A phenylalanine lies amid the aliphatic side chains of a helical surface on GrpE from an unclassified Candidatus Omnitrophota bacterium. This surface is the target of a 63-residue minibinder with two helices.

Target sequence: MIDDQDIQDDDQPVEPEAKVILTAAEYDALVKEAQDYKEKYLRLYAEFDNARKRMEREKIEFIKYANEGLILEFLDILDDLHRSVDAVKAQAGTDPNLAKGLELVVKRLDDVLARNGVKVIEAKGKPFDHDQHEVLMQEESDRHDDNVVMDEFQKGYKLHDKVVRTAKVKLAKKKSA

Starting binder: DIIEALKKRIELQKALIPILKELIKKVKDSGNDDFVKFLEKIIDTMEKQYNDIMEEFKEEEKQ

All structures, and the effect of every mutation on binding, are computed rather than measured. Mutations are always in the binder, and each mutant is made from and compared with the incumbent, the best design so far.

L16V+E22Q alters Leu16, which rests on target Val112, and Glu22, which touches target Val105 and forms a salt bridge with Arg108. If the pair is introduced, the predicted verdict for binding is impairment. The mutant cannot be placed reliably on the target, so the effects of a shorter side chain and a lost charge remain unresolved.

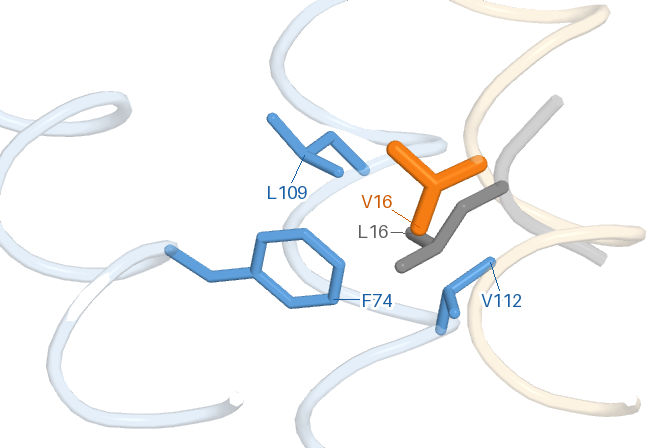
L16V beside target Phe74, Leu109 and Val112, with the old side chain gray, the new one orange and target residues blue. In every panel, a dashed line is a polar contact in that particular model; the description keeps to bonds found in a majority of the models.

Q49K replaces a second-helix glutamine that grazes target Leu70 and Glu73. In a word, the prediction is better. Lys49 forms a salt bridge with Glu73, and binder Leu12 gains contact with target Ile71. Charge pairing probably turns a marginal contact into a useful one, and Q49K is carried forward.

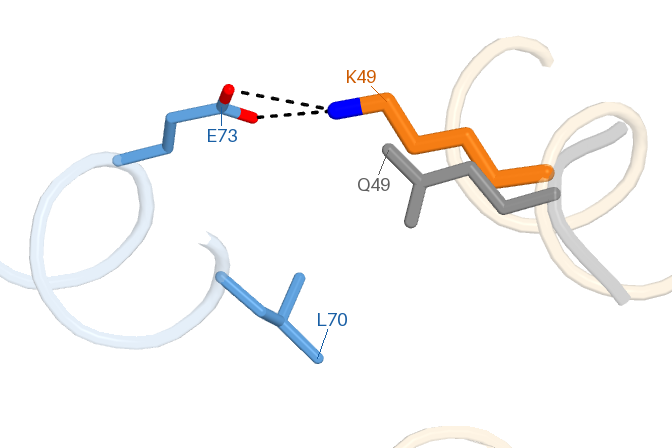
Q49K with target Leu70 and Glu73.

I42S changes an isoleucine lying against target Ile77. The computed call on binding is unfavorable. Serine still reaches Ile77, but presumably offers it less nonpolar surface.

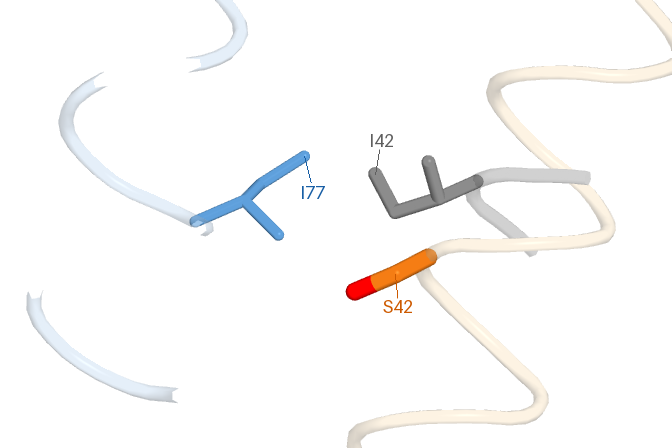
I42S beside target Ile77.

A15N enlarges an alanine that faces target Val112. The modelled hold on the target is looser. Asparagine keeps the contact, though its polar amide may be poorly accommodated against a valine side chain, which offers no hydrogen bond.

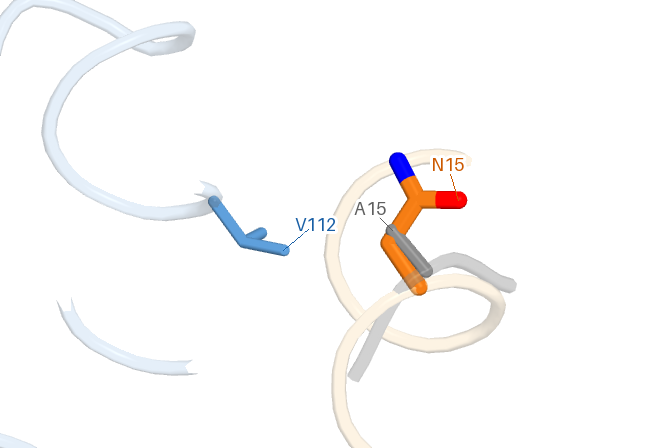
A15N with target Val112.

K8G+I19Y changes Lys8, which touches target Ile63 and has a backbone hydrogen bond with Asn67, and Ile19, which lies on target Arg108 and Leu109. With both introduced, the expected verdict is severe impairment. No dependable binding arrangement emerges. Glycine may weaken the helix and tyrosine may crowd the interface, but this mutant cannot separate the two.

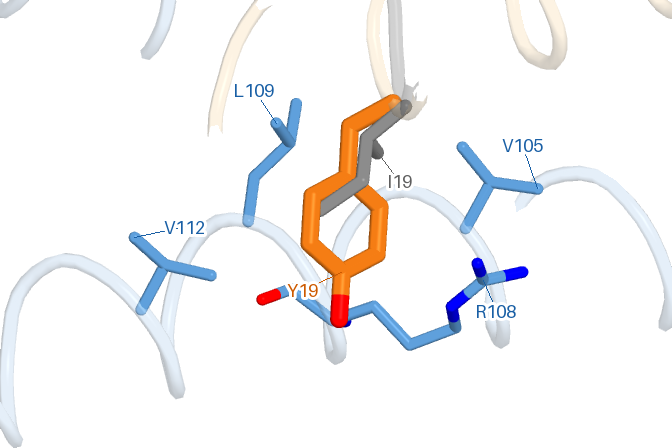
I19Y laid onto the earlier design's pose, with target Val105, Arg108, Leu109 and Val112.

K26L+T45L replaces Lys26, which meets target Gly101 and Val105, and Thr45, which has no consistent target partner. The predicted result, in short, is better. Leu26 keeps those neighbors and adds target Leu102, while Leu45 makes no lasting contact. A nonpolar side chain plausibly suits this patch, although Leu45 could also help by stabilizing its helix. Both mutations enter the incumbent.

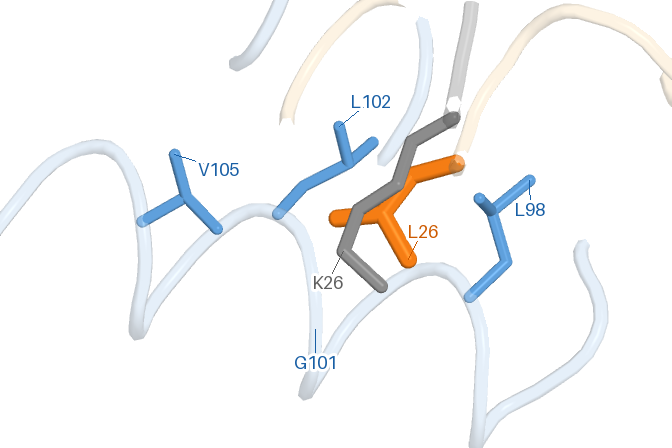
K26L among target Leu98, Gly101, Leu102 and Val105.

I19V+E22G trims Ile19, on target Arg108 and Leu109, and removes the side chain of Glu22, on target Val105. The call on predicted binding is strongly unfavorable. The binder's placement becomes uncertain, perhaps because reduced packing coincides with a flexible glycine within the helix.

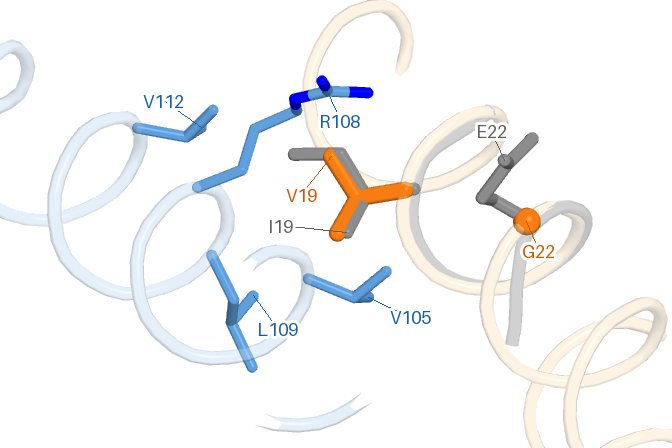
I19V+E22G with target Val105, Arg108, Leu109 and Val112.

N32R lengthens a loop residue that only brushes target Val88. The computed hold is neither appreciably tighter nor looser, and the incumbent stays. Arg32 makes a hydrogen bond to target Gln91, which may be worth little where water can compete for it.

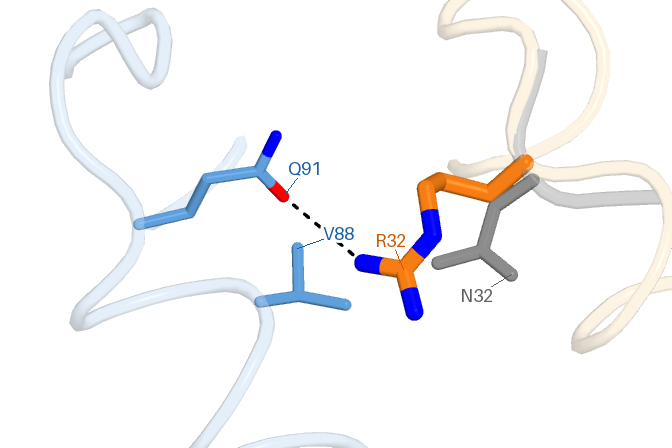
N32R near target Val88 and Gln91.

L12S+L23M changes Leu12, seated on target Asn67, Leu70 and Ile71, and Leu23, seated on target Leu81 and Val105. If both are made, binding is predicted to be greatly impaired. No well-defined complex results. Loss of the nonpolar bulk of Leu12 is a plausible cause, but the methionine may contribute.

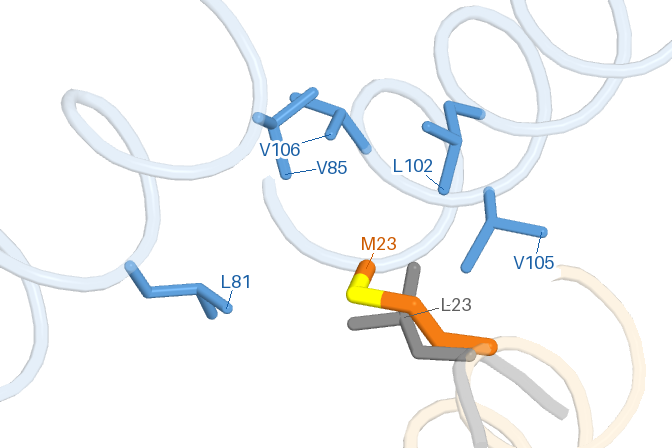
L23M among target Leu81, Val85, Leu102, Val105 and Val106.

E22D+L26M alters Glu22, next to target Val105, and Leu26, which covers target Gly101, Leu102 and Val105. The one-word forecast is worse. Asp22 forms a salt bridge with target Arg108 but leaves Val105, and Met26 loses Leu102. The ion pair apparently does not repay the lost packing.

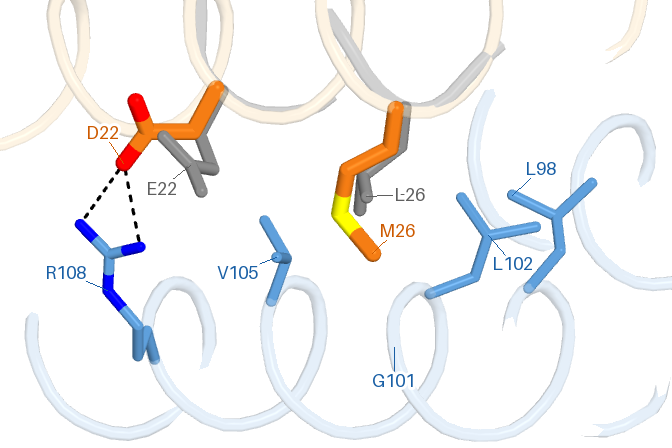
E22D+L26M with target Gly101, Leu102, Val105 and Arg108.

N32L+M46L replaces Asn32, at the fringe of target Val88, and Met46, against target Phe74. The modelled effect on binding is about neutral, and neither mutation is kept. Leu32 settles on Val88 and Leu46 retains Phe74, while binder Leu16 loses target Val112. Small gains and losses may cancel.

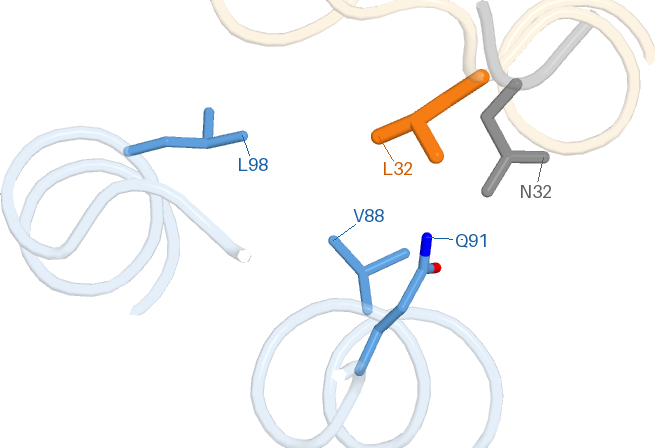
N32L near target Val88, Gln91 and Leu98.

I19Y, now alone, replaces the isoleucine on target Arg108 and Leu109. The predicted grip is looser. Tyr19 keeps both partners and adds Val112, binder Arg9 hydrogen-bonds to the backbone of target Ala66, and binder Leu23 reaches target Leu102. These gains do not explain the decline, though the ring may fit awkwardly. The heavier loss with K8G+I19Y, in an earlier background, suggests that K8G carries its own cost.

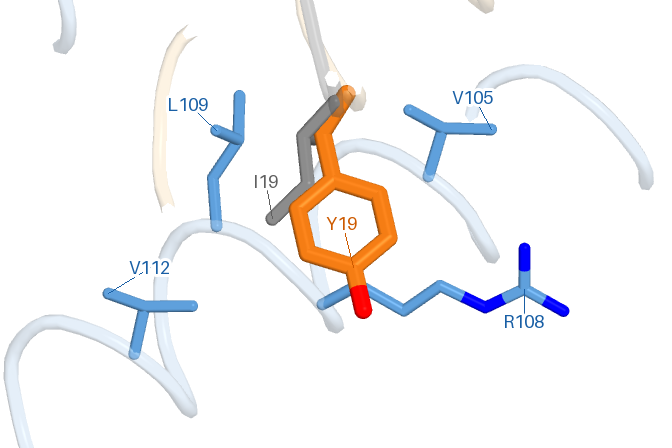
I19Y against target Val105, Arg108, Leu109 and Val112.

L12I swaps the leucine on target Asn67, Leu70 and Ile71 for its isomer. If it is introduced, the computed verdict is severe impairment. The binder no longer has a reliable position. Since size and hydrophobicity scarcely change, this site probably depends on the shape of leucine, which branches farther from the backbone.

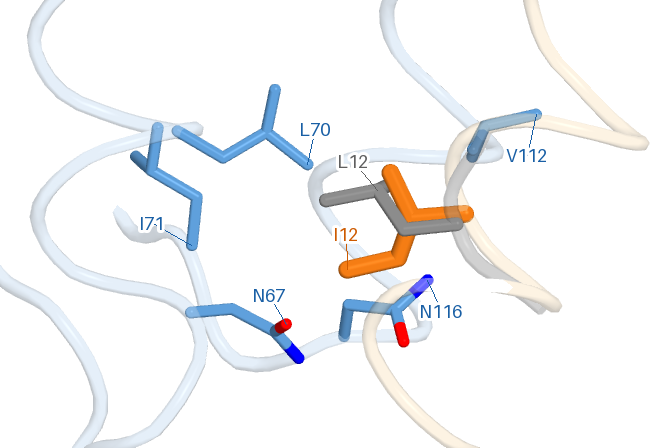
L12I with target Asn67, Leu70, Ile71, Val112 and Asn116.

R9N+L23V shortens Arg9, which leans on target Ala66, and Leu23, on target Leu81 and Val105. Summed up, the prediction is far worse. Asn9 hydrogen-bonds with the Ala66 backbone and with target Asn67, and Val23 retains both partners, so the contacts offer no clear explanation. Valine may fill the space less well, but its effect is not isolated.

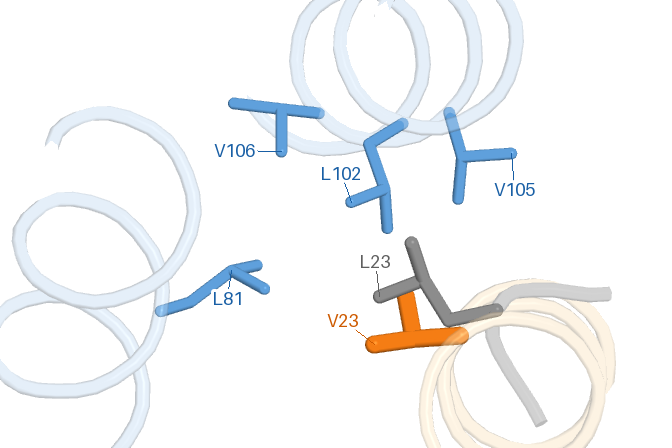
L23V among target Leu81, Leu102, Val105 and Val106.

V27A+S30H changes Val27 and the loop residue Ser30, which skim target Leu102 and Leu98, respectively. The computed assessment is unfavorable. Ala27 has no persistent contact, whereas His30 lies against target Asp95 and Leu98 and hydrogen-bonds to the aspartate. Binder Ile19 and Leu23 also gain target Val105 and Leu102, respectively. Losing the valine's bulk may outweigh these additions, but the cause is unclear.

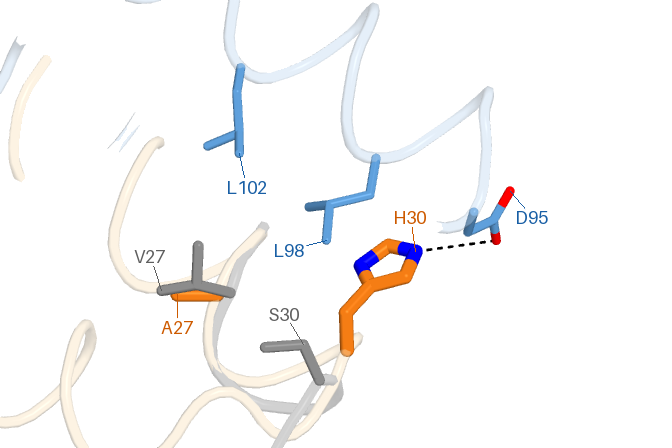
V27A+S30H with target Asp95, Leu98 and Leu102.

L20Q puts an amide in place of a leucine that contacts target Phe74. The expected hold is much looser. Gln20 finds no stable partner, and binder Phe35 shifts from target Leu81 to Leu102. A polar group here probably disturbs the hydrophobic center of the interface.

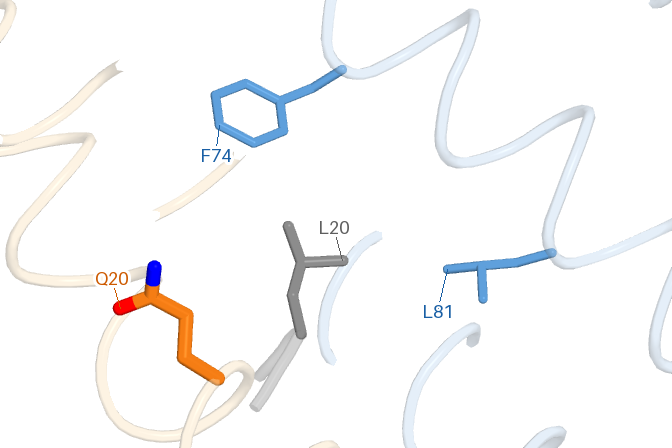
L20Q near target Phe74 and Leu81.

L16I+I42S changes Leu16, on target Val112, and Ile42, on target Ile77. With both introduced, the predicted verdict is improvement. Ile16 engages target Phe74 and Leu109 instead, Ser42 stays on Ile77, and binder Asn32 gains a hydrogen bond to target Gln91. Because I42S alone is unfavorable in an earlier background, repacking by Ile16 is the likelier source of the gain. Both are carried forward.

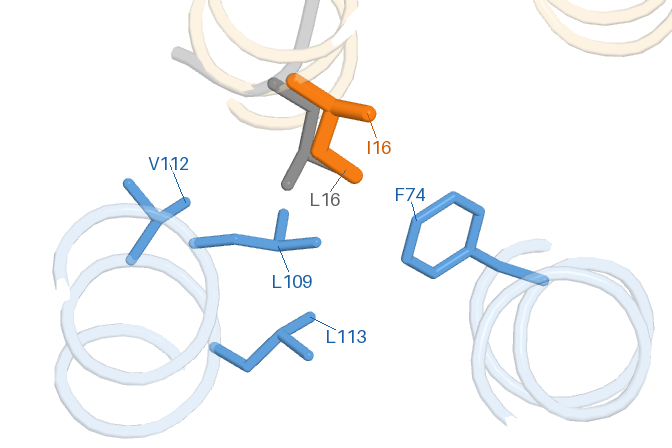
L16I with target Phe74, Leu109, Val112 and Leu113.

D1S+Q13L replaces the terminal Asp1, in glancing contact with target Lys59, Phe62 and Ile63, and Gln13, which rests on target Leu70. In a word, modelled binding is better. Both new residues keep the same neighbors, and binder Arg9 gains a backbone hydrogen bond with target Asn67. Leucine is plausibly a closer chemical match for Leu70, though neither mutation is tested alone. The pair joins the incumbent.

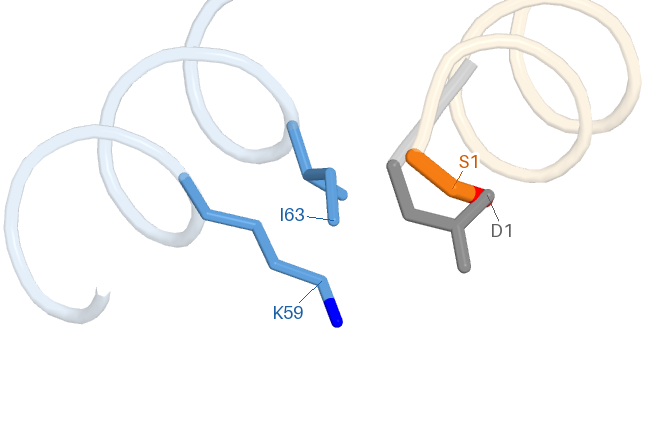
D1S near target Lys59 and Ile63.

A5G removes a methyl group that touches target Phe62. The predicted effect is roughly neutral, and the incumbent stands. Gly5 only grazes target Ala66. Binder Lys8 and Arg9 lose their interactions with Ala66, and Lys8 loses its backbone hydrogen bond with target Asn67, against which Arg9 now packs. This end of the interface seems able to rearrange at little cost.

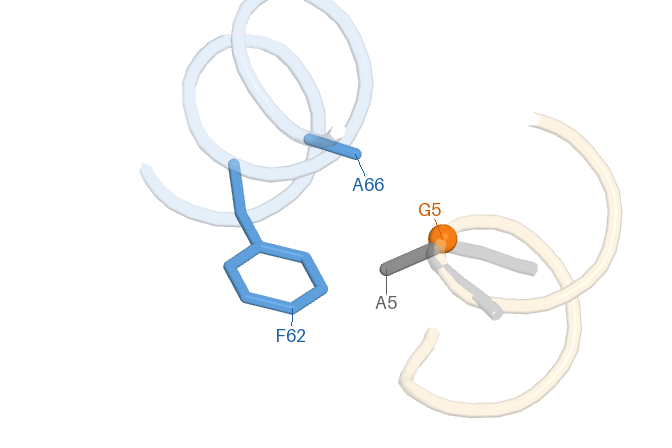
A5G with target Phe62 and Ala66.

The best design overall is D1S+Q13L+L16I+K26L+I42S+T45L+Q49K. It is predicted to bind far better than the starting binder, and its interface is modelled with confidence.

Final binder: SIIEALKKRIELLKAIIPILKELIKLVKDSGNDDFVKFLEKSIDLMEKKYNDIMEEFKEEEKQ

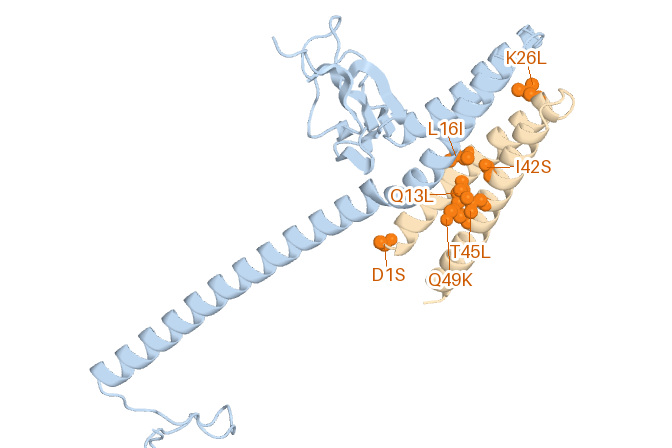
The final complex, with the target pale blue, the binder pale orange and side chains that differ from the start as orange spheres.

The predictions favor a binder whose first helix presents a continuous aliphatic face. Leu12 and Leu13 cover the region around target Leu70, Ile16 meets target Phe74 and Leu109, and Ile19, Leu23 and Leu26 gather around target Val105. Shape appears to matter along with hydrophobicity: leucine is preferred to isoleucine at position 12, apparently the reverse at 16, and isoleucine to tyrosine at 19. Alanine suits position 15, and leucine suits position 20, although it has no steady target contact in the final complex.

On the second helix, binder Phe35 and Phe38, neither of them varied, cover the target surface from Ile77 to Val88. Complementary charges flank the nonpolar face, with binder Lys49 paired to target Glu73 and binder Glu22 to target Arg108. Binder positions 5, 32 and 46 tolerate the substitutions tried.

The predictions disfavor polar side chains at binder positions 15 and 20. On the weaker evidence of double mutants, they also disfavor glycine at 8 or 22 and smaller side chains at 12, 19, 23 or 27. An added hydrogen bond or salt bridge does not by itself ensure tighter predicted binding, particularly when nonpolar packing is lost alongside it.